# Designing a minibinder against a bacterial acetyltransferase

The target was a bacterial acetyltransferase.

Target sequence: MILETPRLILRPFRGKDVERFAELMANRDFMRFSLGPYTREQTQGVLQKFFSWTQAGLPSQFAVIFRRNNELIGYCGFLHQEVDGRSEIEIGYRLHPDYWNRGLASEAAQAVRSHAFRDLSLPKVISLIHPDNIASRRVAEKNGMKIERETVFRGFPTLVFAITREQWLAEGGAG

Starting binder sequence: MSELEKKILKMVDGGKVDYDKLVNLLKDNKDELEELEKEPKQSEIYKVLKKIAEKNGYSDQQLFYFLSGSAYE

Here is the predicted structure of the unmutated complex.
């Protein structure tokens, strides 16, 4: 499945993406909200995780391609979480720092949300957001998500942003 | 693998690859891990991981997103 937006192409990862994806995962700022950059071998493992979800018939991450230069600039798609004892489908994203604050993450996330509800008929999608991550909170709000609750996830205060399929349909669905 | 290792593996999004990244961080901090009881609660494991992360210059936010696999700009 390929998703298209005005500035982006979202496509499945391919094995040959590993070289460019490793460049992203080795970038300190791209990985600044993690435990440092990843090696090529660690990045291959992340890519195999994405493939394993697809092989199991589950929704996975998309490679995010910037149309103007045809460059892989990050990823956006689905994560599988257990939150407060319940299985949840999360929408997440990570973009190269040169593409921050241009509305590109929101654009990608909106396409993924539409795919979730229209094509996959998911009942709800969430985003788990650290309260101090203002940029991600703004993206969730632009994607029509609201704070469903505050919880403690893995020991951390966590905002659970959510939007249901019913809410998405009530807001016009296709946007 | 030990019961502690099994619990930690379940706490990371990336499975073995993220577990191995976390293990490299943990190997230099074994004294902190020895604070855990034989059958530690997940909440006690999180407290120790936060302590190790802080000792190594990582913020709570950095550990949160590593463990959850959640992404941001």
């Amino acid at each position: 499945m390929i998703l298209e937006t005005p500035r982006l192409i979202l496509r499945p990862f391919r094995g040959k993406d590993v070289e460019r994806f490793a460049e992203l995962m080795a970038n300190r700022d791209f990985m600044r909200f993690s435990l440092g950059p990843y090696t090529r071998e660690q990045t291959q493992g992340v890519l195999q995780k994405f493939f394993s979800w697809t092989q199991a018939g589950l929704p996975s991450q998309f490679a995010v391609i910037f149309r103007r230069n045809n460059e892989l600039i990050g990823y956006c798609g689905f994560l599988h979480q257990e939150v407060d004892g319940r299985s949840e489908i999360e929408i997440g994203y990570r973009l190269h720092p040169d593409y921050w604050n241009r509305g590109l993450a929101s654009e990608a996330a909106q396409a993924v949300r539409s795919h979730a509800f229209r094509d996959l008929s998911l009942p709800k999608v969430i985003s788990l957001i650290h309260p101090d991550n203002i940029a991600s909170r703004r993206v969730a709000e632009k994607n029509g998500m609201k704070i469903e609750r505050e919880t403690v996830f893995r020991g951390f205060p966590t905002l659970v942003f959510a939007i249901t399929r019913e809410q998405w349909l009530a807001e016009g669905g296709a946007g | 693998m030990s019961e502690l290792e099994k619990k930690i593996l379940k706490m990371v999004d990336g499975g073995k690859v993220d577990y191995d990244k976390l293990v490299n961080l943990l190997k230099d901090n074994k004294d902190e891990l020895e604070e855990l009881e034989k059958e530690p609660k997940q909440s006690e494991i999180y407290k120790v991981l936060k302590k190790i992360a802080e000792k190594n210059g990582y913020s709570d936010q950095q550990l949160f997103y590593f463990l959850s696999g959640s992404a941001y700009e």

Every structure and outcome described here reflects a computed prediction of the interface, and none was measured in the laboratory.

## Helix 5 and its surroundings

Swapping in L36F left predicted binding about equal to that of the starting design. Neither leucine nor phenylalanine at this loop position kept steady contact with the target, although the binder shifted. Its Asp13 lost a salt bridge to target Lys49 and its Lys21 let go of target Leu35, while its Lys27 took up Leu35 and its Asn24 hydrogen-bonded to target Gln42. These exchanges may have balanced out. The starting design remained the parent, the best design so far and the basis of the next variant.

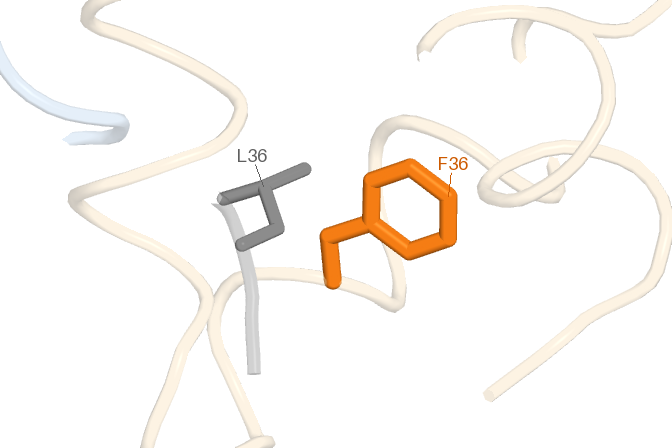
L36F, with the old binder laid onto the new pose, the old side chain gray and the new one orange; target residues, otherwise blue, are too distant to be drawn. Here and below, any dashes link polar atoms that lie close in one sampled model; only those that persist from model to model count as bonds in the text.

When F64G was modeled, the complex was greatly destabilized. Phe64, in binder helix 5, had rested against target Leu128, Ile129, His130, Phe156 and Thr158, whereas the glycine variant could not be placed with confidence. Glycine has no side chain to cover this largely nonpolar patch and also tends to loosen helices, so both effects may have contributed.

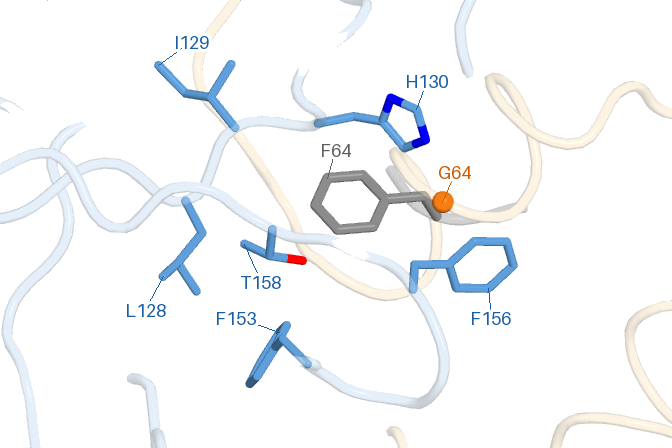
F64G beside target Leu128, Ile129, His130, Phe153, Phe156 and Thr158.

Variant L63R behaved as a severely compromised binder in the prediction. Leu63, also in helix 5, had lain against target Leu35 and Phe156, and with arginine no reliable pose emerged. A long, charged side chain was probably a poor match for two hydrophobic partners that could not compensate it for the loss of surrounding water.

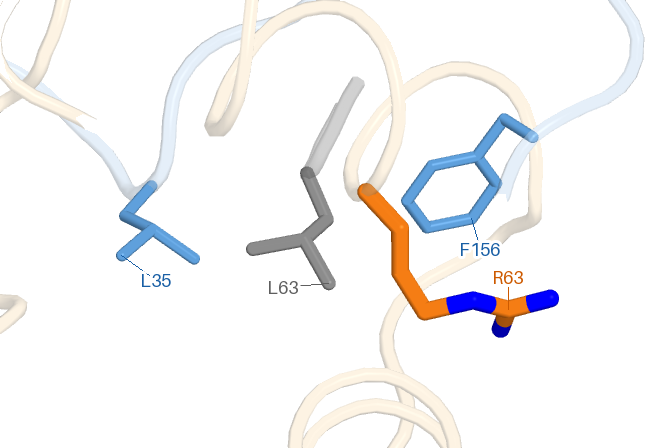
L63R beside target Leu35 and Phe156.

The predicted affinity of the K50M variant came out behind that of the parent. In binder helix 4, Lys50 had packed against target Phe156 and hydrogen-bonded to the backbone of Gly155. Methionine touched both residues but had no amino group to donate that bond. Since the losses elsewhere matched those tolerated with L36F, the missing hydrogen bond was the likelier cause.

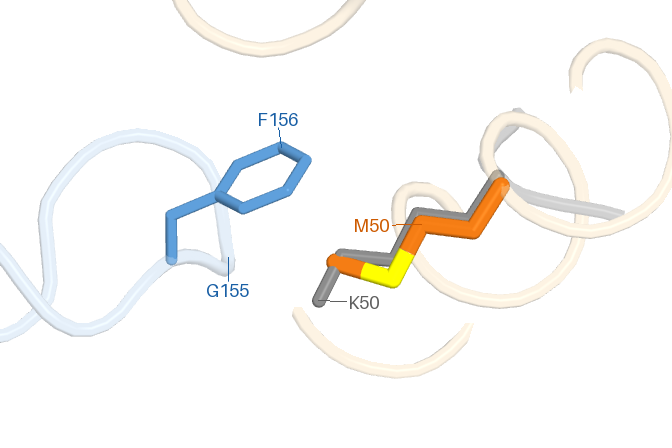
K50M beside target Gly155 and Phe156.

Introducing L67K and G69S together sharply decreased the binder's predicted affinity. Leu67 in helix 5 had only grazed target Arg154 and Phe156, and Gly69 in the following loop had only grazed target Leu79, yet the variant had no dependable pose. Such light contacts did not explain the loss. A positive charge near Arg154, or reduced flexibility in the loop, might have been responsible, but the mutations were not separated.

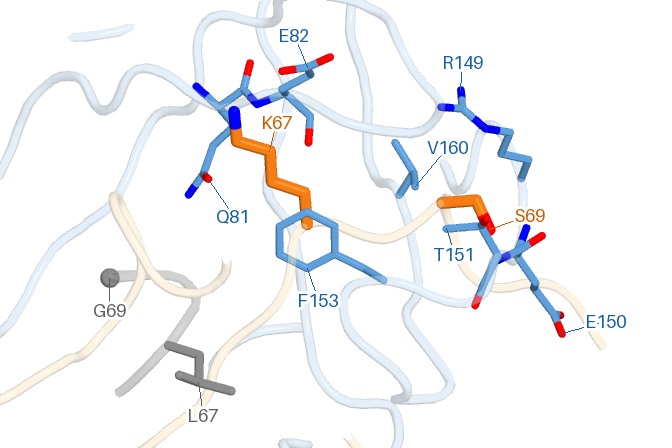
L67K and G69S laid onto the parent's pose, near target residues including Gln81, Glu82, Arg149 and Phe153.

Relative to the parent, Y65T did not appreciably alter the predicted association. Tyr65 in helix 5 had packed against target Phe33 and His130, with hydrogen bonds to Asn133 and the His130 backbone. The smaller threonine instead touched target Phe33 and Ser34 and bonded to the Phe33 backbone, which may have made up the difference. None of the mutations to this point was carried forward.

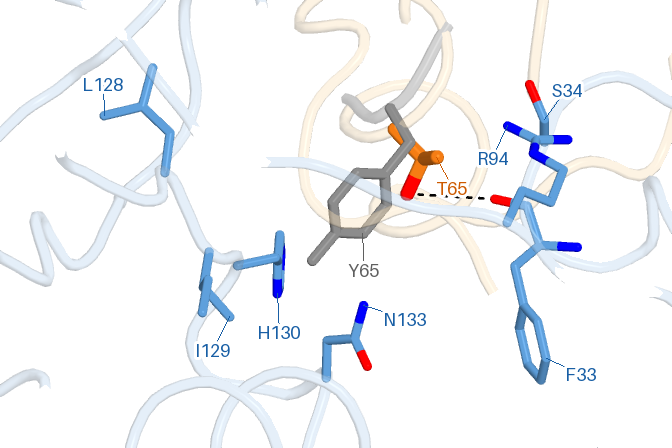
Y65T among target residues including Phe33, Ser34, His130 and Asn133.

Swapping in Q62Y and F64W, both in helix 5, gave a much weaker predicted binder. Gln62 had hydrogen-bonded to the target backbone at Arg32 and Ser34, and Phe64 had occupied the patch around target Leu128 and Phe156. With both side chains enlarged, the binder could not be confidently positioned. Crowding or lost hydrogen bonds were plausible causes, though neither mutation could be blamed individually.

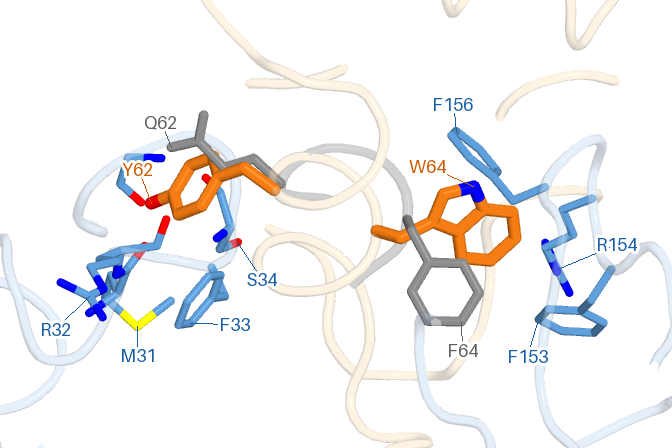
Q62Y and F64W laid onto the parent's pose, near target residues including Arg32, Ser34, Phe153 and Phe156.

When D60A was modeled, the complex was destabilized. Both aspartate and alanine at this helix 5 position touched target Phe156, and the rearrangements elsewhere were those seen with L36F, so the contacts did not account for the result. Aspartate often stabilizes the beginning of a helix, and it may have done so here. The starting design was still the parent.

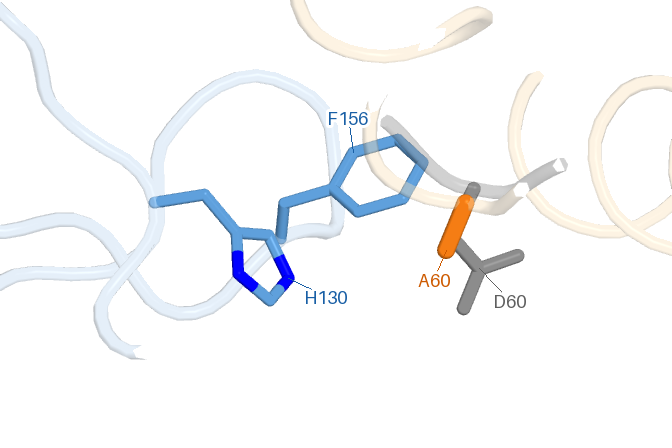
D60A beside target His130 and Phe156.

## The C-terminal tail and position 64

Variant E73N behaved as an improved binder in the prediction and became the parent. The binder's terminal glutamate had simply rested against target Tyr93, Trp100 and Ala105. Asparagine hydrogen-bonded to the target backbone at Asp29 and Phe30 and packed against Arg32, Phe33, Arg94 and Trp100. Its own backbone paired with that of target Tyr93 and Leu95 and also bonded to Trp100. Unlike a carboxylate, an amide can donate hydrogen bonds to backbone carbonyls, which probably helped seat the tail.

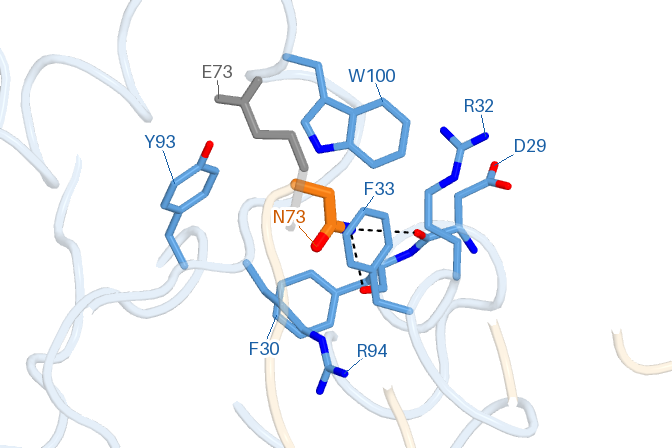
E73N among target Asp29, Phe30, Arg32, Phe33, Tyr93, Arg94 and Trp100.

The predicted affinity of the variant carrying F64Y and A71G came out about even with the new parent. Tyr64 stayed on the same patch and added hydrogen bonds to target Thr158 and the Leu128 backbone. In the tail, Ala71 had packed against target Phe33 and Arg94 and paired with the Tyr93 backbone, whereas glycine merely brushed them. Binder Asn73 also lost its backbone pairing. Gains at one site may have offset losses at the other, and the pair was not kept.

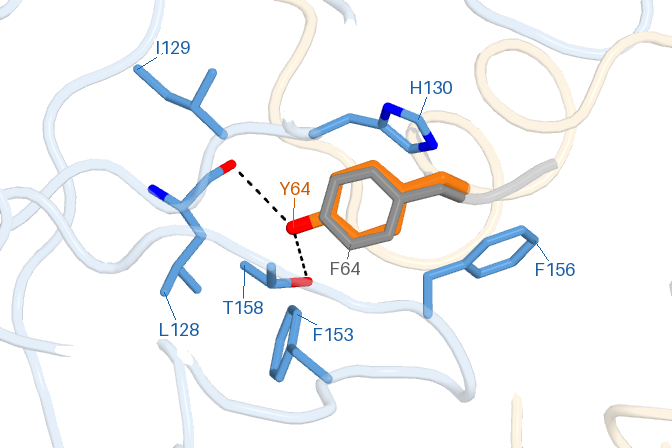
F64Y, made with A71G, beside target Leu128, Ile129, His130, Phe153, Phe156 and Thr158.

Introducing E34Q and Y72K left predicted affinity essentially unchanged, and the parent was retained. Position 34, in binder helix 3, had no lasting target contact in either form. Tyr72 in the tail had packed against target Phe33, Gly92, Tyr93, Ser127 and Ile129 and hydrogen-bonded to Glu90. Lysine formed a salt bridge with Glu90, lay along Tyr93, Ser127 and Ser136, and preserved the backbone pairing with Tyr93. Charge pairing may thus have replaced some aromatic packing.

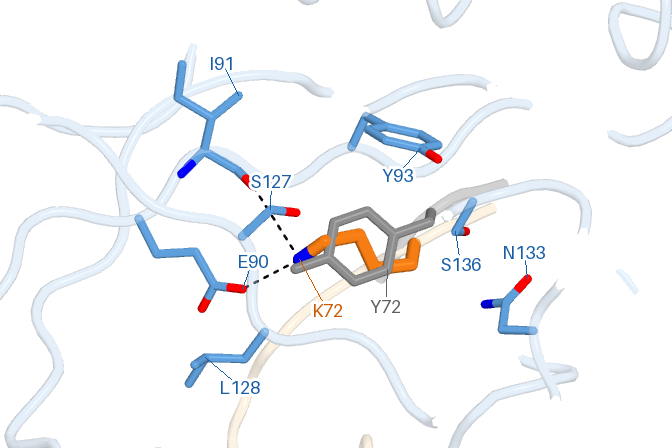
Y72K among target residues including Glu90, Ile91, Tyr93, Ser127 and Ser136.

Relative to the parent, F64Y alone made little difference to the predicted association and was not adopted. Tyrosine again bonded to target Thr158 and the Leu128 backbone while keeping much of the phenylalanine's packing. A hydroxyl gives up bonds to water on entering an interface, so its new bonds may only have repaid that cost. This also suggested that A71G had cost little in this parent.

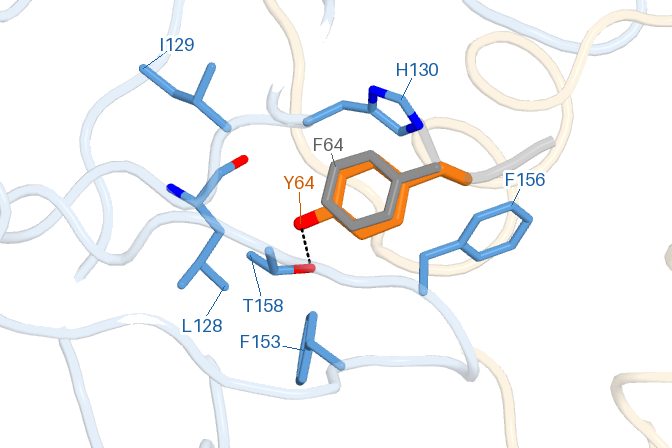
F64Y alone, beside target Leu128, Ile129, His130, Phe153, Phe156 and Thr158.

## Helix 2 and the loop before it

Swapping in K27Q and I45V gave a stronger predicted binder, which became the parent with E73N retained. Neither position 27 in helix 2 nor position 45 in helix 4 held steady contact with the target, before or after. Elsewhere, binder Lys16 came to rest against target His80 and Gln81, a backbone hydrogen bond to target Arg154 passed from binder Met11 to Val12, and binder Val17 left target Gln42. The benefit was presumably indirect, perhaps through the way the helices settled, and could not be assigned to either mutation.

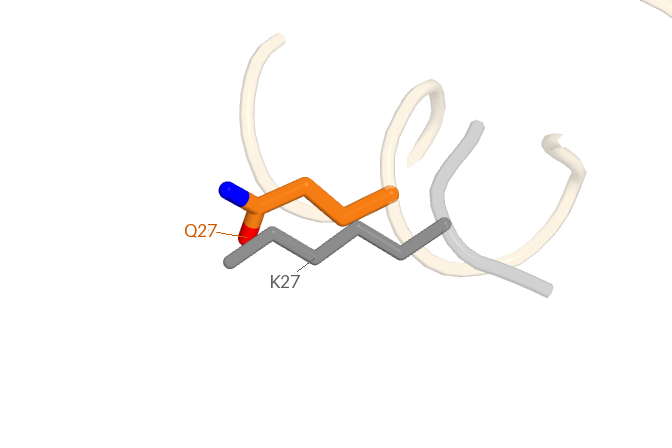
K27Q, with the old binder laid onto the new pose and no target residue near enough to be drawn.

The predicted affinity of the D18L variant fell behind that of this parent. Asp18, in the loop before helix 2, had made a salt bridge with target Lys49, hydrogen-bonded to Tyr38, and packed against Tyr38 and Val46. Leucine could form neither polar interaction and scarcely reached Tyr38, and binder Lys16 and Asn24 lost contacts as well. The carboxylate appeared to help anchor this whole stretch, and it was retained.

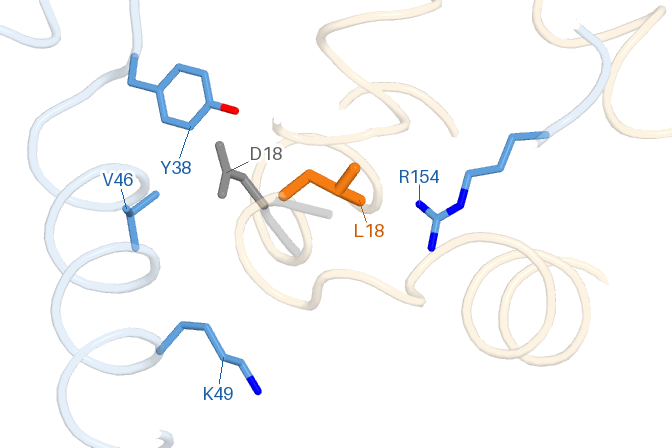
D18L near target Tyr38, Val46, Lys49 and Arg154.

## Helix 5, the tail and the outlying positions

When F64Y and A71G were modeled together in the current parent, the complex was greatly destabilized. Tyr64 made the same hydrogen bonds as before, while Gly71 kept the backbone pairing with target Tyr93 but lacked alanine's packing against Phe33 and Arg94. This time binder Asp18 also lost its bonds to target Tyr38 and Lys49 and its contact with Val46, which may have contributed, given the D18L result. A pair that had been tolerated before K27Q and I45V was therefore harmful after them.

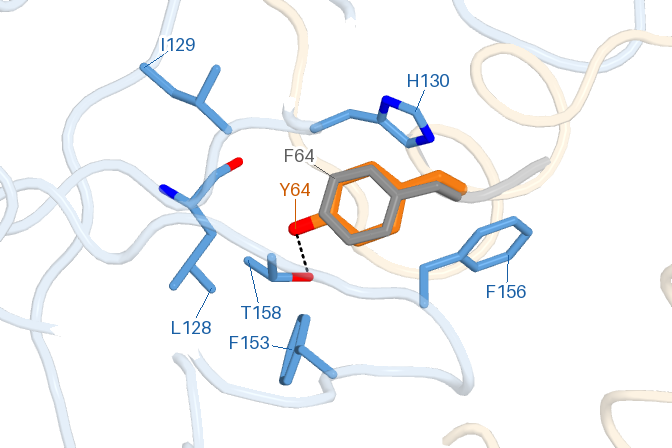
F64Y, made with A71G in the later parent, beside target Leu128, Ile129, His130, Phe153, Phe156 and Thr158.

The variant carrying N24A and L63V behaved as a much poorer binder in the prediction. In helix 2, alanine gave up the hydrogen bond from Asn24 to target Gln42. In helix 5, valine still touched target Phe156 but no longer reached Leu35. Valine is shorter than leucine and less suited to helices, so the result fitted a need for leucine at position 63, as L63R had suggested, although the share due to N24A was unknown.

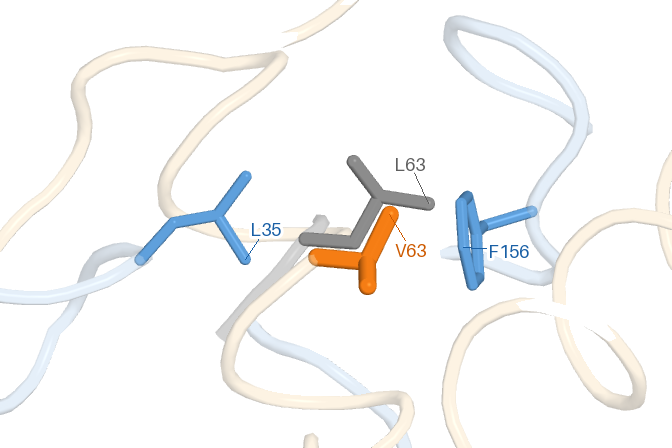
L63V beside target Leu35 and Phe156.

Introducing L36F and Y72K greatly decreased predicted affinity, although each had appeared in a neutral variant of an earlier parent. Binder Phe36 now touched target Arg154, where leucine had made no steady contact. Lys72 again paired with target Glu90 but lacked the tyrosine's packing against Phe33 and Gly92. Binder Val12 lost its bond to Arg154, and binder Lys16 moved from target His80 and Gln81 to Gly36 and Pro37. The pair may therefore have undone the arrangement gained with K27Q and I45V, and it was not kept.

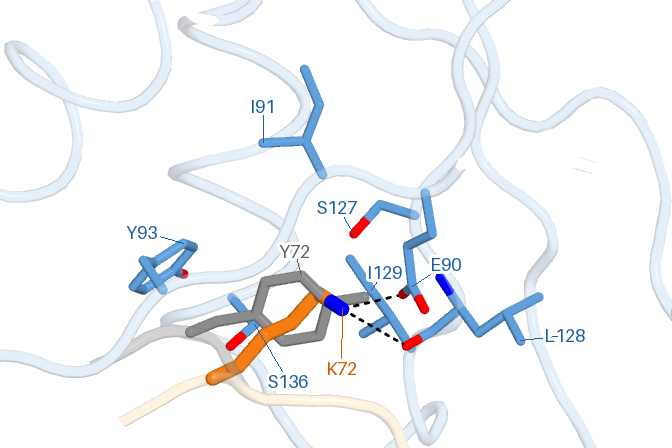
Y72K among target residues including Glu90, Tyr93, Ser127, Leu128, Ile129 and Ser136.

Relative to the parent, E34Q alone left the predicted association about the same and was not carried forward. Neither glutamate nor glutamine at this helix 3 position kept contact with the target, so the charge there probably mattered little to the interface.

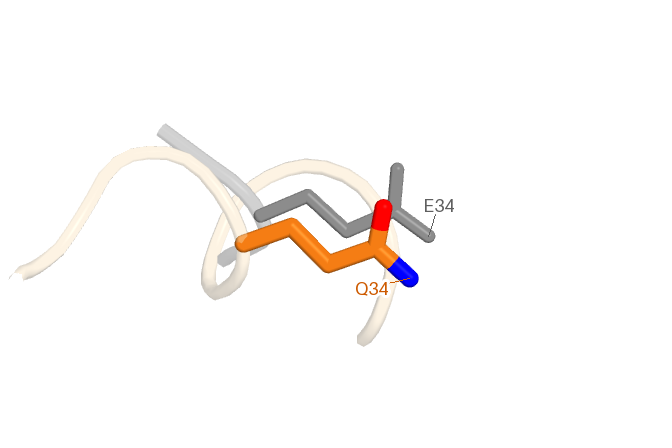
E34Q, with no target residue near enough to be drawn.

## The interface as a whole

The best design carried K27Q, I45V and E73N. It was predicted to bind far better than the starting design, and its interface was modeled with confidence.

Final binder sequence: MSELEKKILKMVDGGKVDYDKLVNLLQDNKDELEELEKEPKQSEVYKVLKKIAEKNGYSDQQLFYFLSGSAYN

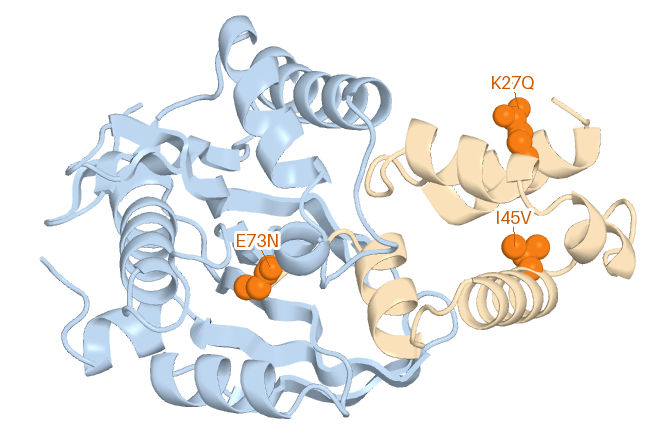
The final complex, with the target pale blue, the binder pale orange and the side chains changed by K27Q, I45V and E73N as orange spheres.

The predictions favored a hydrophobic center on binder helix 5, with Leu63 spanning target Leu35 and Phe156 and an aromatic ring at position 64 against the patch around target Leu128, His130 and Phe156. Phenylalanine sufficed there, and tyrosine alone offered no advantage. Position 65 accepted either tyrosine or threonine in the starting design.

Around that center, they favored polar groups with specific partners: Asn73 for the target backbone at Asp29 and Phe30, Asp18 for target Tyr38 and Lys49, and Lys50 for the backbone of target Gly155. Ala71 and Tyr72 were the safer choices for holding the tail along target Tyr93. Binder Asp60, and Gln27 together with Val45, were also preferred, for reasons that direct contacts did not reveal.

The predictions argued against removing the ring at binder position 64, placing arginine at 63, or replacing the charged residues at 18, 50 and 60 with nonpolar ones. They also disfavored Q62Y with F64W, L67K with G69S, and N24A with L63V. Variants containing A71G or Y72K were tolerated in one parent and fared far worse in the next, so a neutral result was no guarantee that a mutation would transfer to another design.